The target, a barstar (barnase inhibitor) domain-containing protein from Streptosporangiales, was represented by this sequence: MMSAPRSLPSWLTVTTGRVVDGRACRTRAAFFDEVARALSFPGYFGRNWDALTDCLRDIGAVTLVVEHAEELLAGEPPEQLATLLTVLADAAHDGLTVTLCTGAEQEDTLRERVAAALS

The starting binder was an antibody Fv: VH: QVQLVQSGAEVKKPGASVKVSCKASGYTFTSSIMHWVRQAPGQGLEWMGYIGPNLGDTKYAQNFQDRVTMTRDTSISTAYMELSRLRSDDTAVYYCAREDLEDFIYVLDYWGQGTTVTVSS VL: DIVMSQSPSSLSASVGDRVTITCKSSQSLYHLLMGRTLLAWYQQKPGKSPKLLIYWASTRESGVPDRFSGSGSGTDFTLTISSLQPEDFATYYCQQSLHAPTFGQGTKLEIK

The site centered on the target's C-terminal helix and tail, from D108 to S119, with a neighboring helix contributing T86. Heavy-chain CDR-H1 and CDR-H2 met the acidic end, at D108 and E112. CDR-H3 lay along R111, V114 and A115, and light-chain CDR-L1 reached L118. Residues are numbered sequentially along each chain, not by an antibody scheme. Every structure and binding outcome described here was computed rather than measured.

The first variant combined light-chain L33V and P101F. In CDR-L1, L33 had rested against target T86 and L118, while P101 in CDR-L3 had no consistent contact. The pair was predicted to be advantageous and became the reference, the design on which further changes were built and judged. V33 kept both contacts and added target A89, whereas F101 stayed out of the interface. The compact valine may have fitted better between the helices, but neither substitution was tested alone.

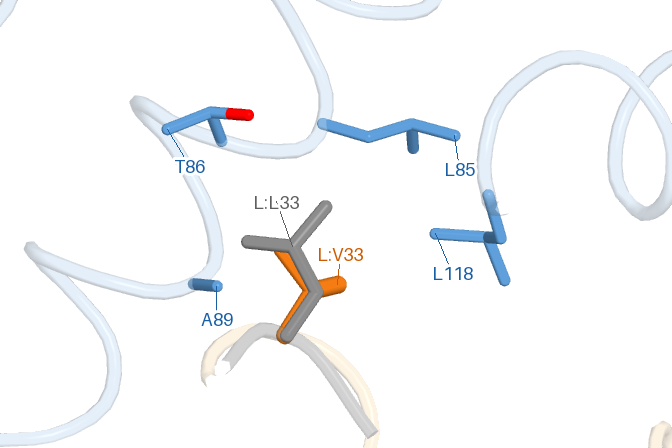
Light-chain L33V, with the old side chain in gray, the new one in orange, and target L85, T86, A89 and L118 in blue. In every panel, a dashed line is a polar contact in that particular model; the text counts only contacts that most of the models share.

Heavy-chain L55T altered a CDR-H2 leucine that lay against target T109 and E112 and hydrogen-bonded to E112 through its backbone. Computed binding went down sharply. No reliable arrangement of the complex emerged, so it is only an inference that threonine was too short and polar to cover this surface.

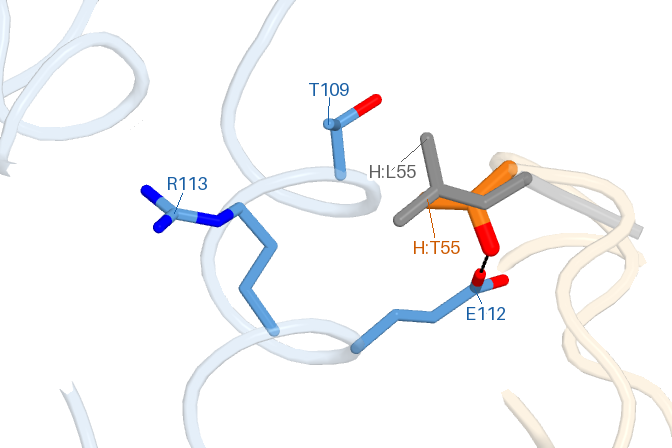
Heavy-chain L55T beside target T109, E112 and R113.

Heavy-chain N54K and L55Y changed that leucine together with its neighbor, an asparagine that touched target D108, T109 and E112 and hydrogen-bonded to E112 and the D108 backbone. By the model, this variant was far less likely to bind. Its placement was uncertain, though two larger side chains could plausibly have crowded a closely fitted loop.

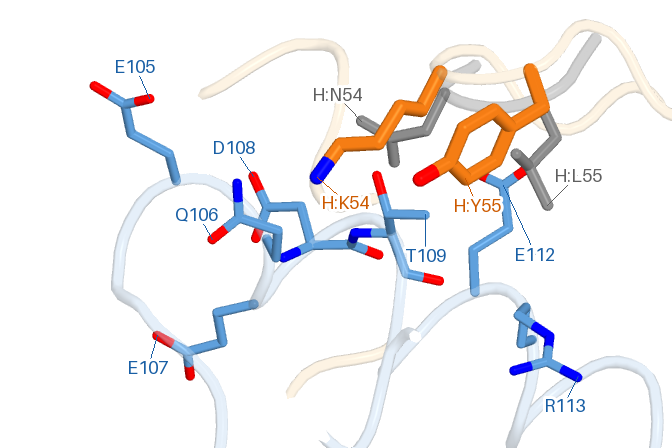
Heavy-chain N54K and L55Y, overlaid on the reference pose, near target D108, T109, E112 and R113.

Light-chain H31Q replaced a CDR-L1 histidine that leaned on target L118 and hydrogen-bonded to its backbone. The substitution was computed to be favorable and was kept. Glutamine preserved the hydrogen bond without the packing. Its flexible amide may have made that bond more easily, although no new contact explained the gain.

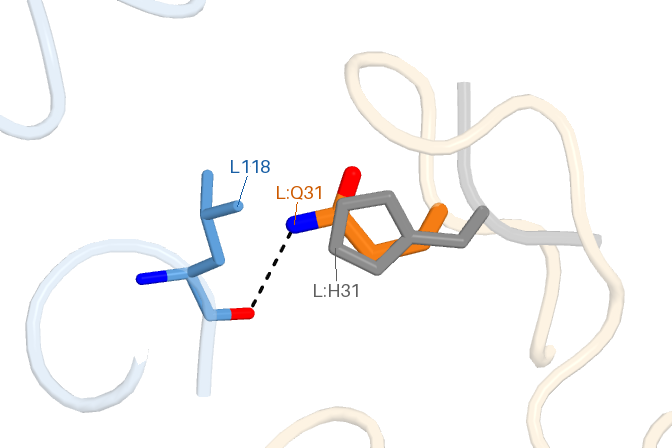
Light-chain H31Q next to target L118.

Heavy-chain N54S shortened the asparagine facing target D108, T109 and E112, while light-chain L98V altered a CDR-L3 residue that grazed target L118 and S119. Together they were predicted to be harmful and were dropped. S54 retained only the backbone hydrogen bond to E112, V98 remained marginal, and heavy-chain K59 gained a bond to the S119 backbone. Losing the asparagine's side-chain contacts was the likeliest cost, though the pairing left this unproven.

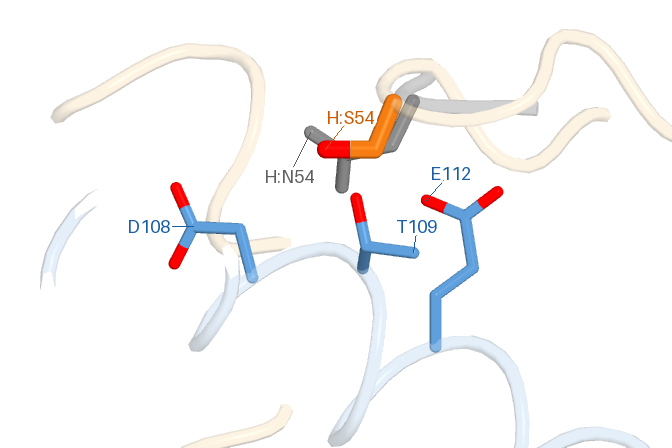
Heavy-chain N54S with target D108, T109 and E112.

Another variant joined heavy-chain G52H to N54K, changing the same asparagine and a CDR-H2 glycine that just brushed target E112. The combination was computed to be strongly unfavorable. The antibody could not be placed with confidence, and any explanation, such as a lack of room for histidine, remained tentative.

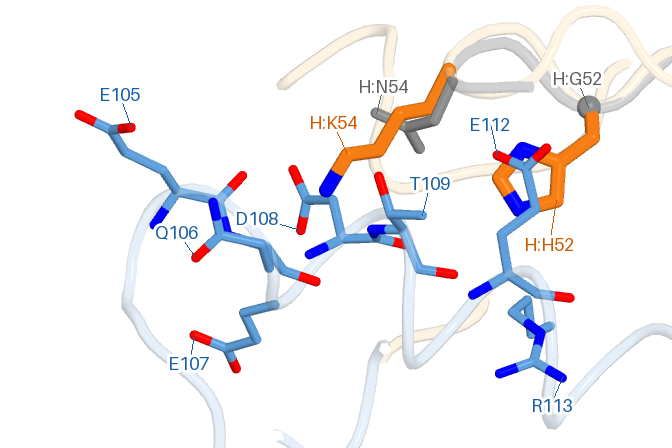
Heavy-chain G52H and N54K, superimposed on the reference pose, near target D108, T109, E112 and R113.

Heavy-chain L55N and F104L involved two loops. L55 now covered target T109, E112 and R113, and F104 in CDR-H3 spanned R111, V114 and A115. The pair was predicted to be severely damaging. N55 scarcely reached E112, and L104 held only A115. Heavy-chain E102 also lost its backbone hydrogen bond to target R111 and sat near the like-charged D108. Reduced nonpolar coverage at both positions probably loosened the fit along the helix.

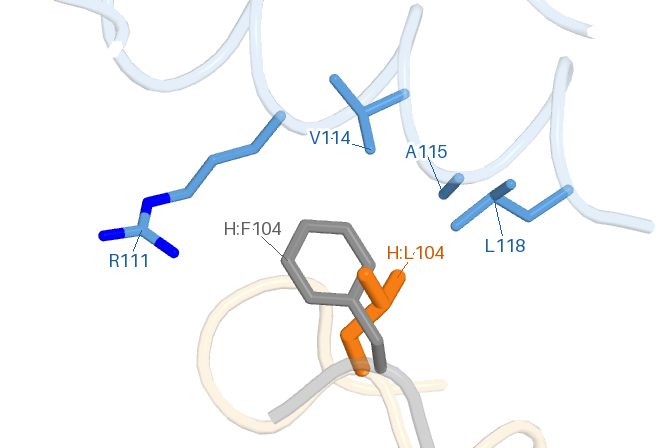
Heavy-chain F104L with target R111, V114, A115 and L118.

Heavy-chain G52N changed only the glycine at the edge of target E112. Computed binding fell steeply, and the model offered no dependable complex. Glycine fits tight spaces and allows unusual backbone angles, and a need for either property would be consistent with both variants at this position.

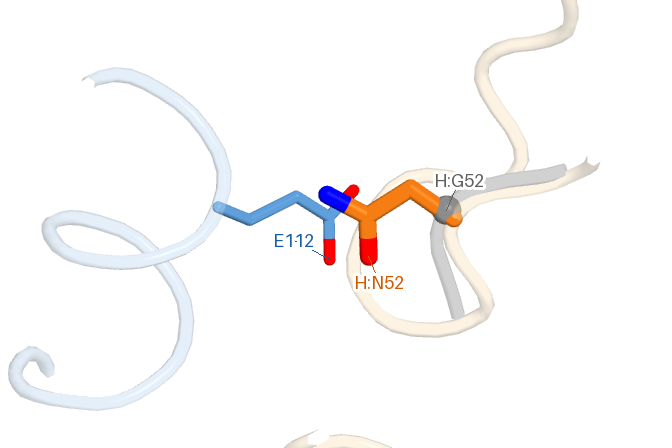
Heavy-chain G52N, laid onto the reference pose, beside target E112.

Heavy-chain E99Q neutralized a CDR-H3 glutamate that had no lasting contact with the target. It was predicted to be helpful and entered the reference. Q99 only skimmed target A115, which hardly explained the result. Removing a negative charge near an acidic site may have eased repulsion or lowered the cost of shedding water.

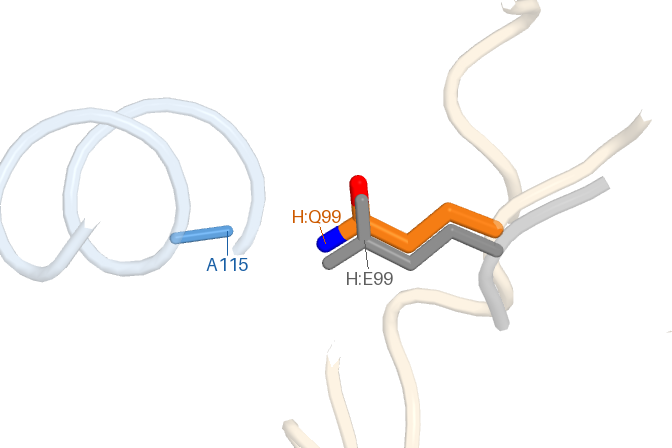
Heavy-chain E99Q near target A115.

Heavy-chain L101R and F104W both lay in CDR-H3, where L101 had pressed against target R111 and E112, and F104 against R111, V114 and A115. The model rated the variant much less likely to bind. W104 kept the phenylalanine's partners, but R101 made no stable contact. Heavy-chain T30 and L55 lost their packing on target D108 and E112, respectively, and light-chain S97 lost a backbone hydrogen bond to S119. An arginine near target R111, the larger ring, or both may have displaced the helix.

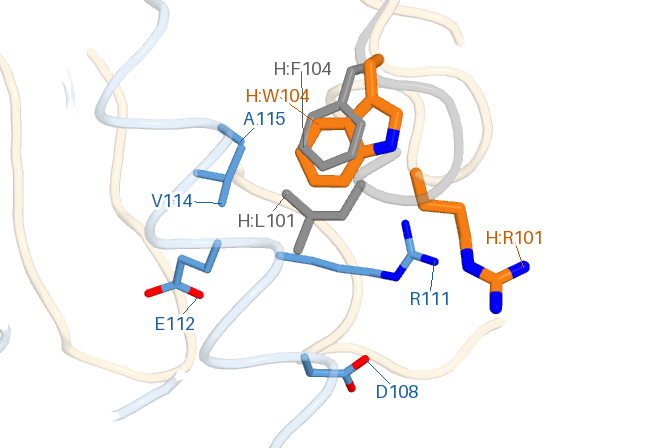
Heavy-chain L101R and F104W with target D108, R111, E112, V114 and A115.

Heavy-chain S32A came with Y106L. S32 in CDR-H1 had no regular partner, whereas Y106 in CDR-H3 touched target A115, L118 and S119 and hydrogen-bonded to the A115 backbone. Computed binding went up, and both substitutions were carried forward. L106 contacted only L118, which heavy-chain F104 now reached as well. Light-chain A100 formed a backbone-to-backbone hydrogen bond with target S119 as the bond from light-chain S97 disappeared. The smaller leucine may have let the target's tail settle differently, although a contribution from A32 could not be excluded.

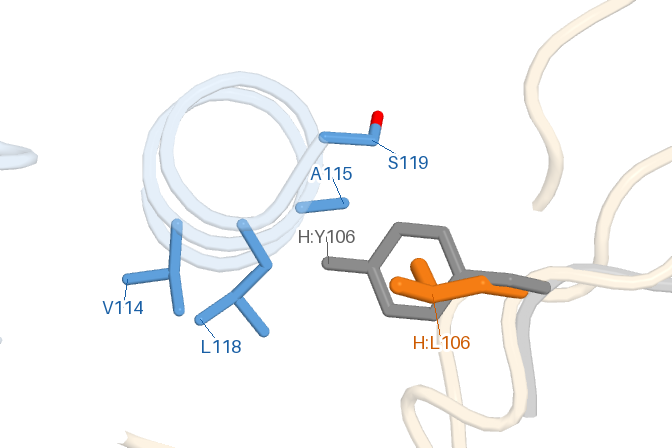
Heavy-chain Y106L among target V114, A115, L118 and S119.

Heavy-chain N54K was then made alone, replacing the amide that bonded to target E112 and the D108 backbone. It was computed to be unfavorable, so asparagine stayed. Lysine reached the backbone of target E105 and still lay against D108 and T109, but of the original hydrogen bonds only that from its own backbone to E112 survived. The longer reach apparently did not repay the loss of a close polar fit.

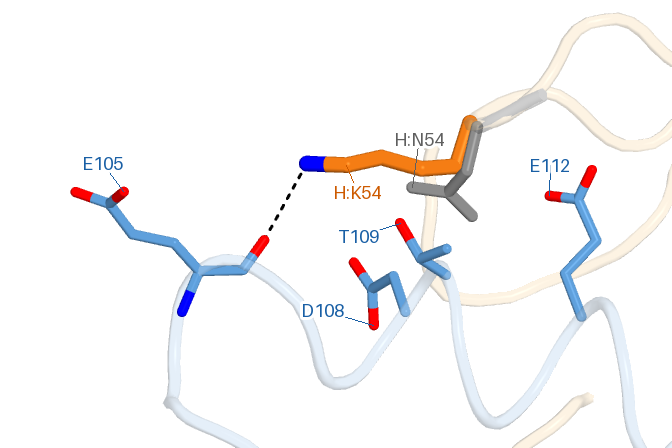
Heavy-chain N54K with target E105, D108, T109 and E112.

Light-chain M34L exchanged a CDR-L1 methionine that sat against target L118. The substitution was predicted to be harmless but no real gain, and the reference kept methionine. Leucine made the same contact, suggesting that either nonpolar side chain could serve.

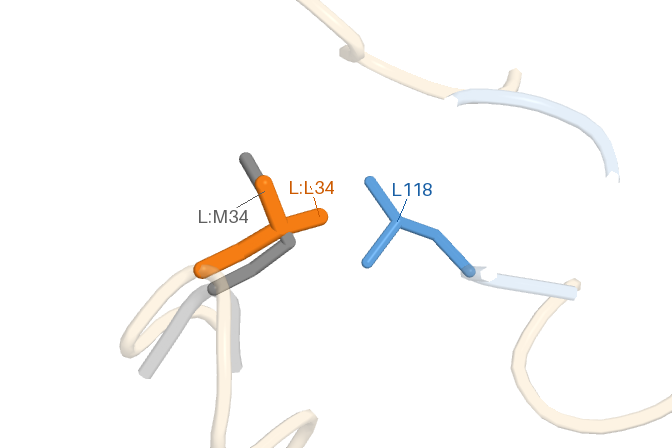
Light-chain M34L beside target L118.

Heavy-chain N54R and D57R placed two arginines in CDR-H2. N54 had engaged target D108, T109 and E112, while D57 had no persistent contact. Computed binding went down, and neither was retained. R54 formed a salt bridge with D108 and bonded to the E105 backbone, and light-chain S97 regained its bond to S119. However, the side-chain hydrogen bond to E112 was gone, and R57 lay close to target R113. That loss and the like-charge repulsion may have outweighed the salt bridge.

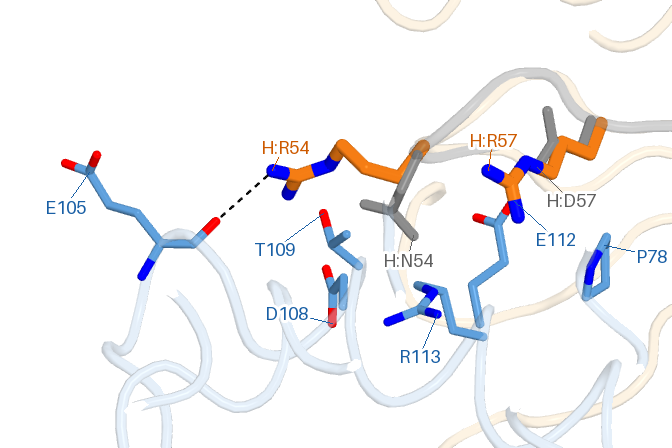
Heavy-chain N54R and D57R near target E105, D108, T109, E112 and R113.

Light-chain L32I changed a CDR-L1 leucine in glancing contact with target T86 and A89. It was predicted to be tolerated, with binding about unchanged, and was not adopted. Isoleucine was equally peripheral, which probably left its different branching with little effect.

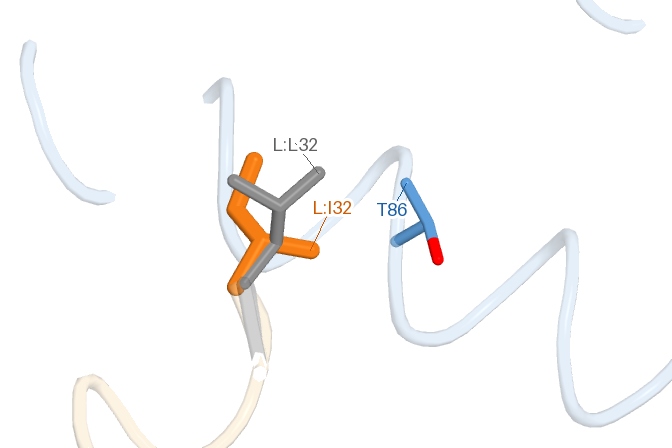
Light-chain L32I near target T86.

The best design carried heavy-chain S32A, E99Q and Y106L with light-chain H31Q, L33V and P101F. Its interface was confidently predicted, and by the model it was far more likely to bind than the starting antibody.

Its sequence was: VH: QVQLVQSGAEVKKPGASVKVSCKASGYTFTSAIMHWVRQAPGQGLEWMGYIGPNLGDTKYAQNFQDRVTMTRDTSISTAYMELSRLRSDDTAVYYCARQDLEDFILVLDYWGQGTTVTVSS VL: DIVMSQSPSSLSASVGDRVTITCKSSQSLYQLVMGRTLLAWYQQKPGKSPKLLIYWASTRESGVPDRFSGSGSGTDFTLTISSLQPEDFATYYCQQSLHAFTFGQGTKLEIK

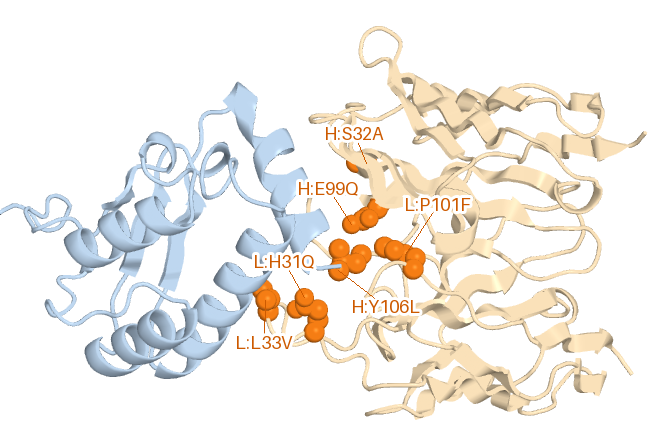
The final complex, with the target in pale blue, the antibody in pale orange, and side chains that differ from the start as orange spheres.

At the acidic end of the target helix, the predictions favored a close fit over added positive charge. This meant glycine at heavy-chain 52, asparagine at 54 to hydrogen-bond with target D108 and E112, and leucine at 55 to cover T109, E112 and R113, with heavy-chain T30 also bonding to D108. Along the middle of the helix, they favored leucine at heavy-chain 101 and phenylalanine at 104, supported by CDR-H3 backbone bonds to target R111 and a neutral glutamine at heavy-chain 99.

Around target L118, the preferred model had a nonpolar enclosure of heavy-chain F104 and L106 and light-chain V33 and M34, while light-chain Q31 and A100 hydrogen-bonded to the target's terminal backbone. Light-chain 32 and 34 accepted conservative changes. The predictions argued against adding a side chain at heavy-chain 52, a shorter or basic residue at 54, and a small polar one at 55. On the weaker evidence of paired substitutions, they also discouraged arginine at heavy-chain 57 or 101 and resizing the side chain at 104.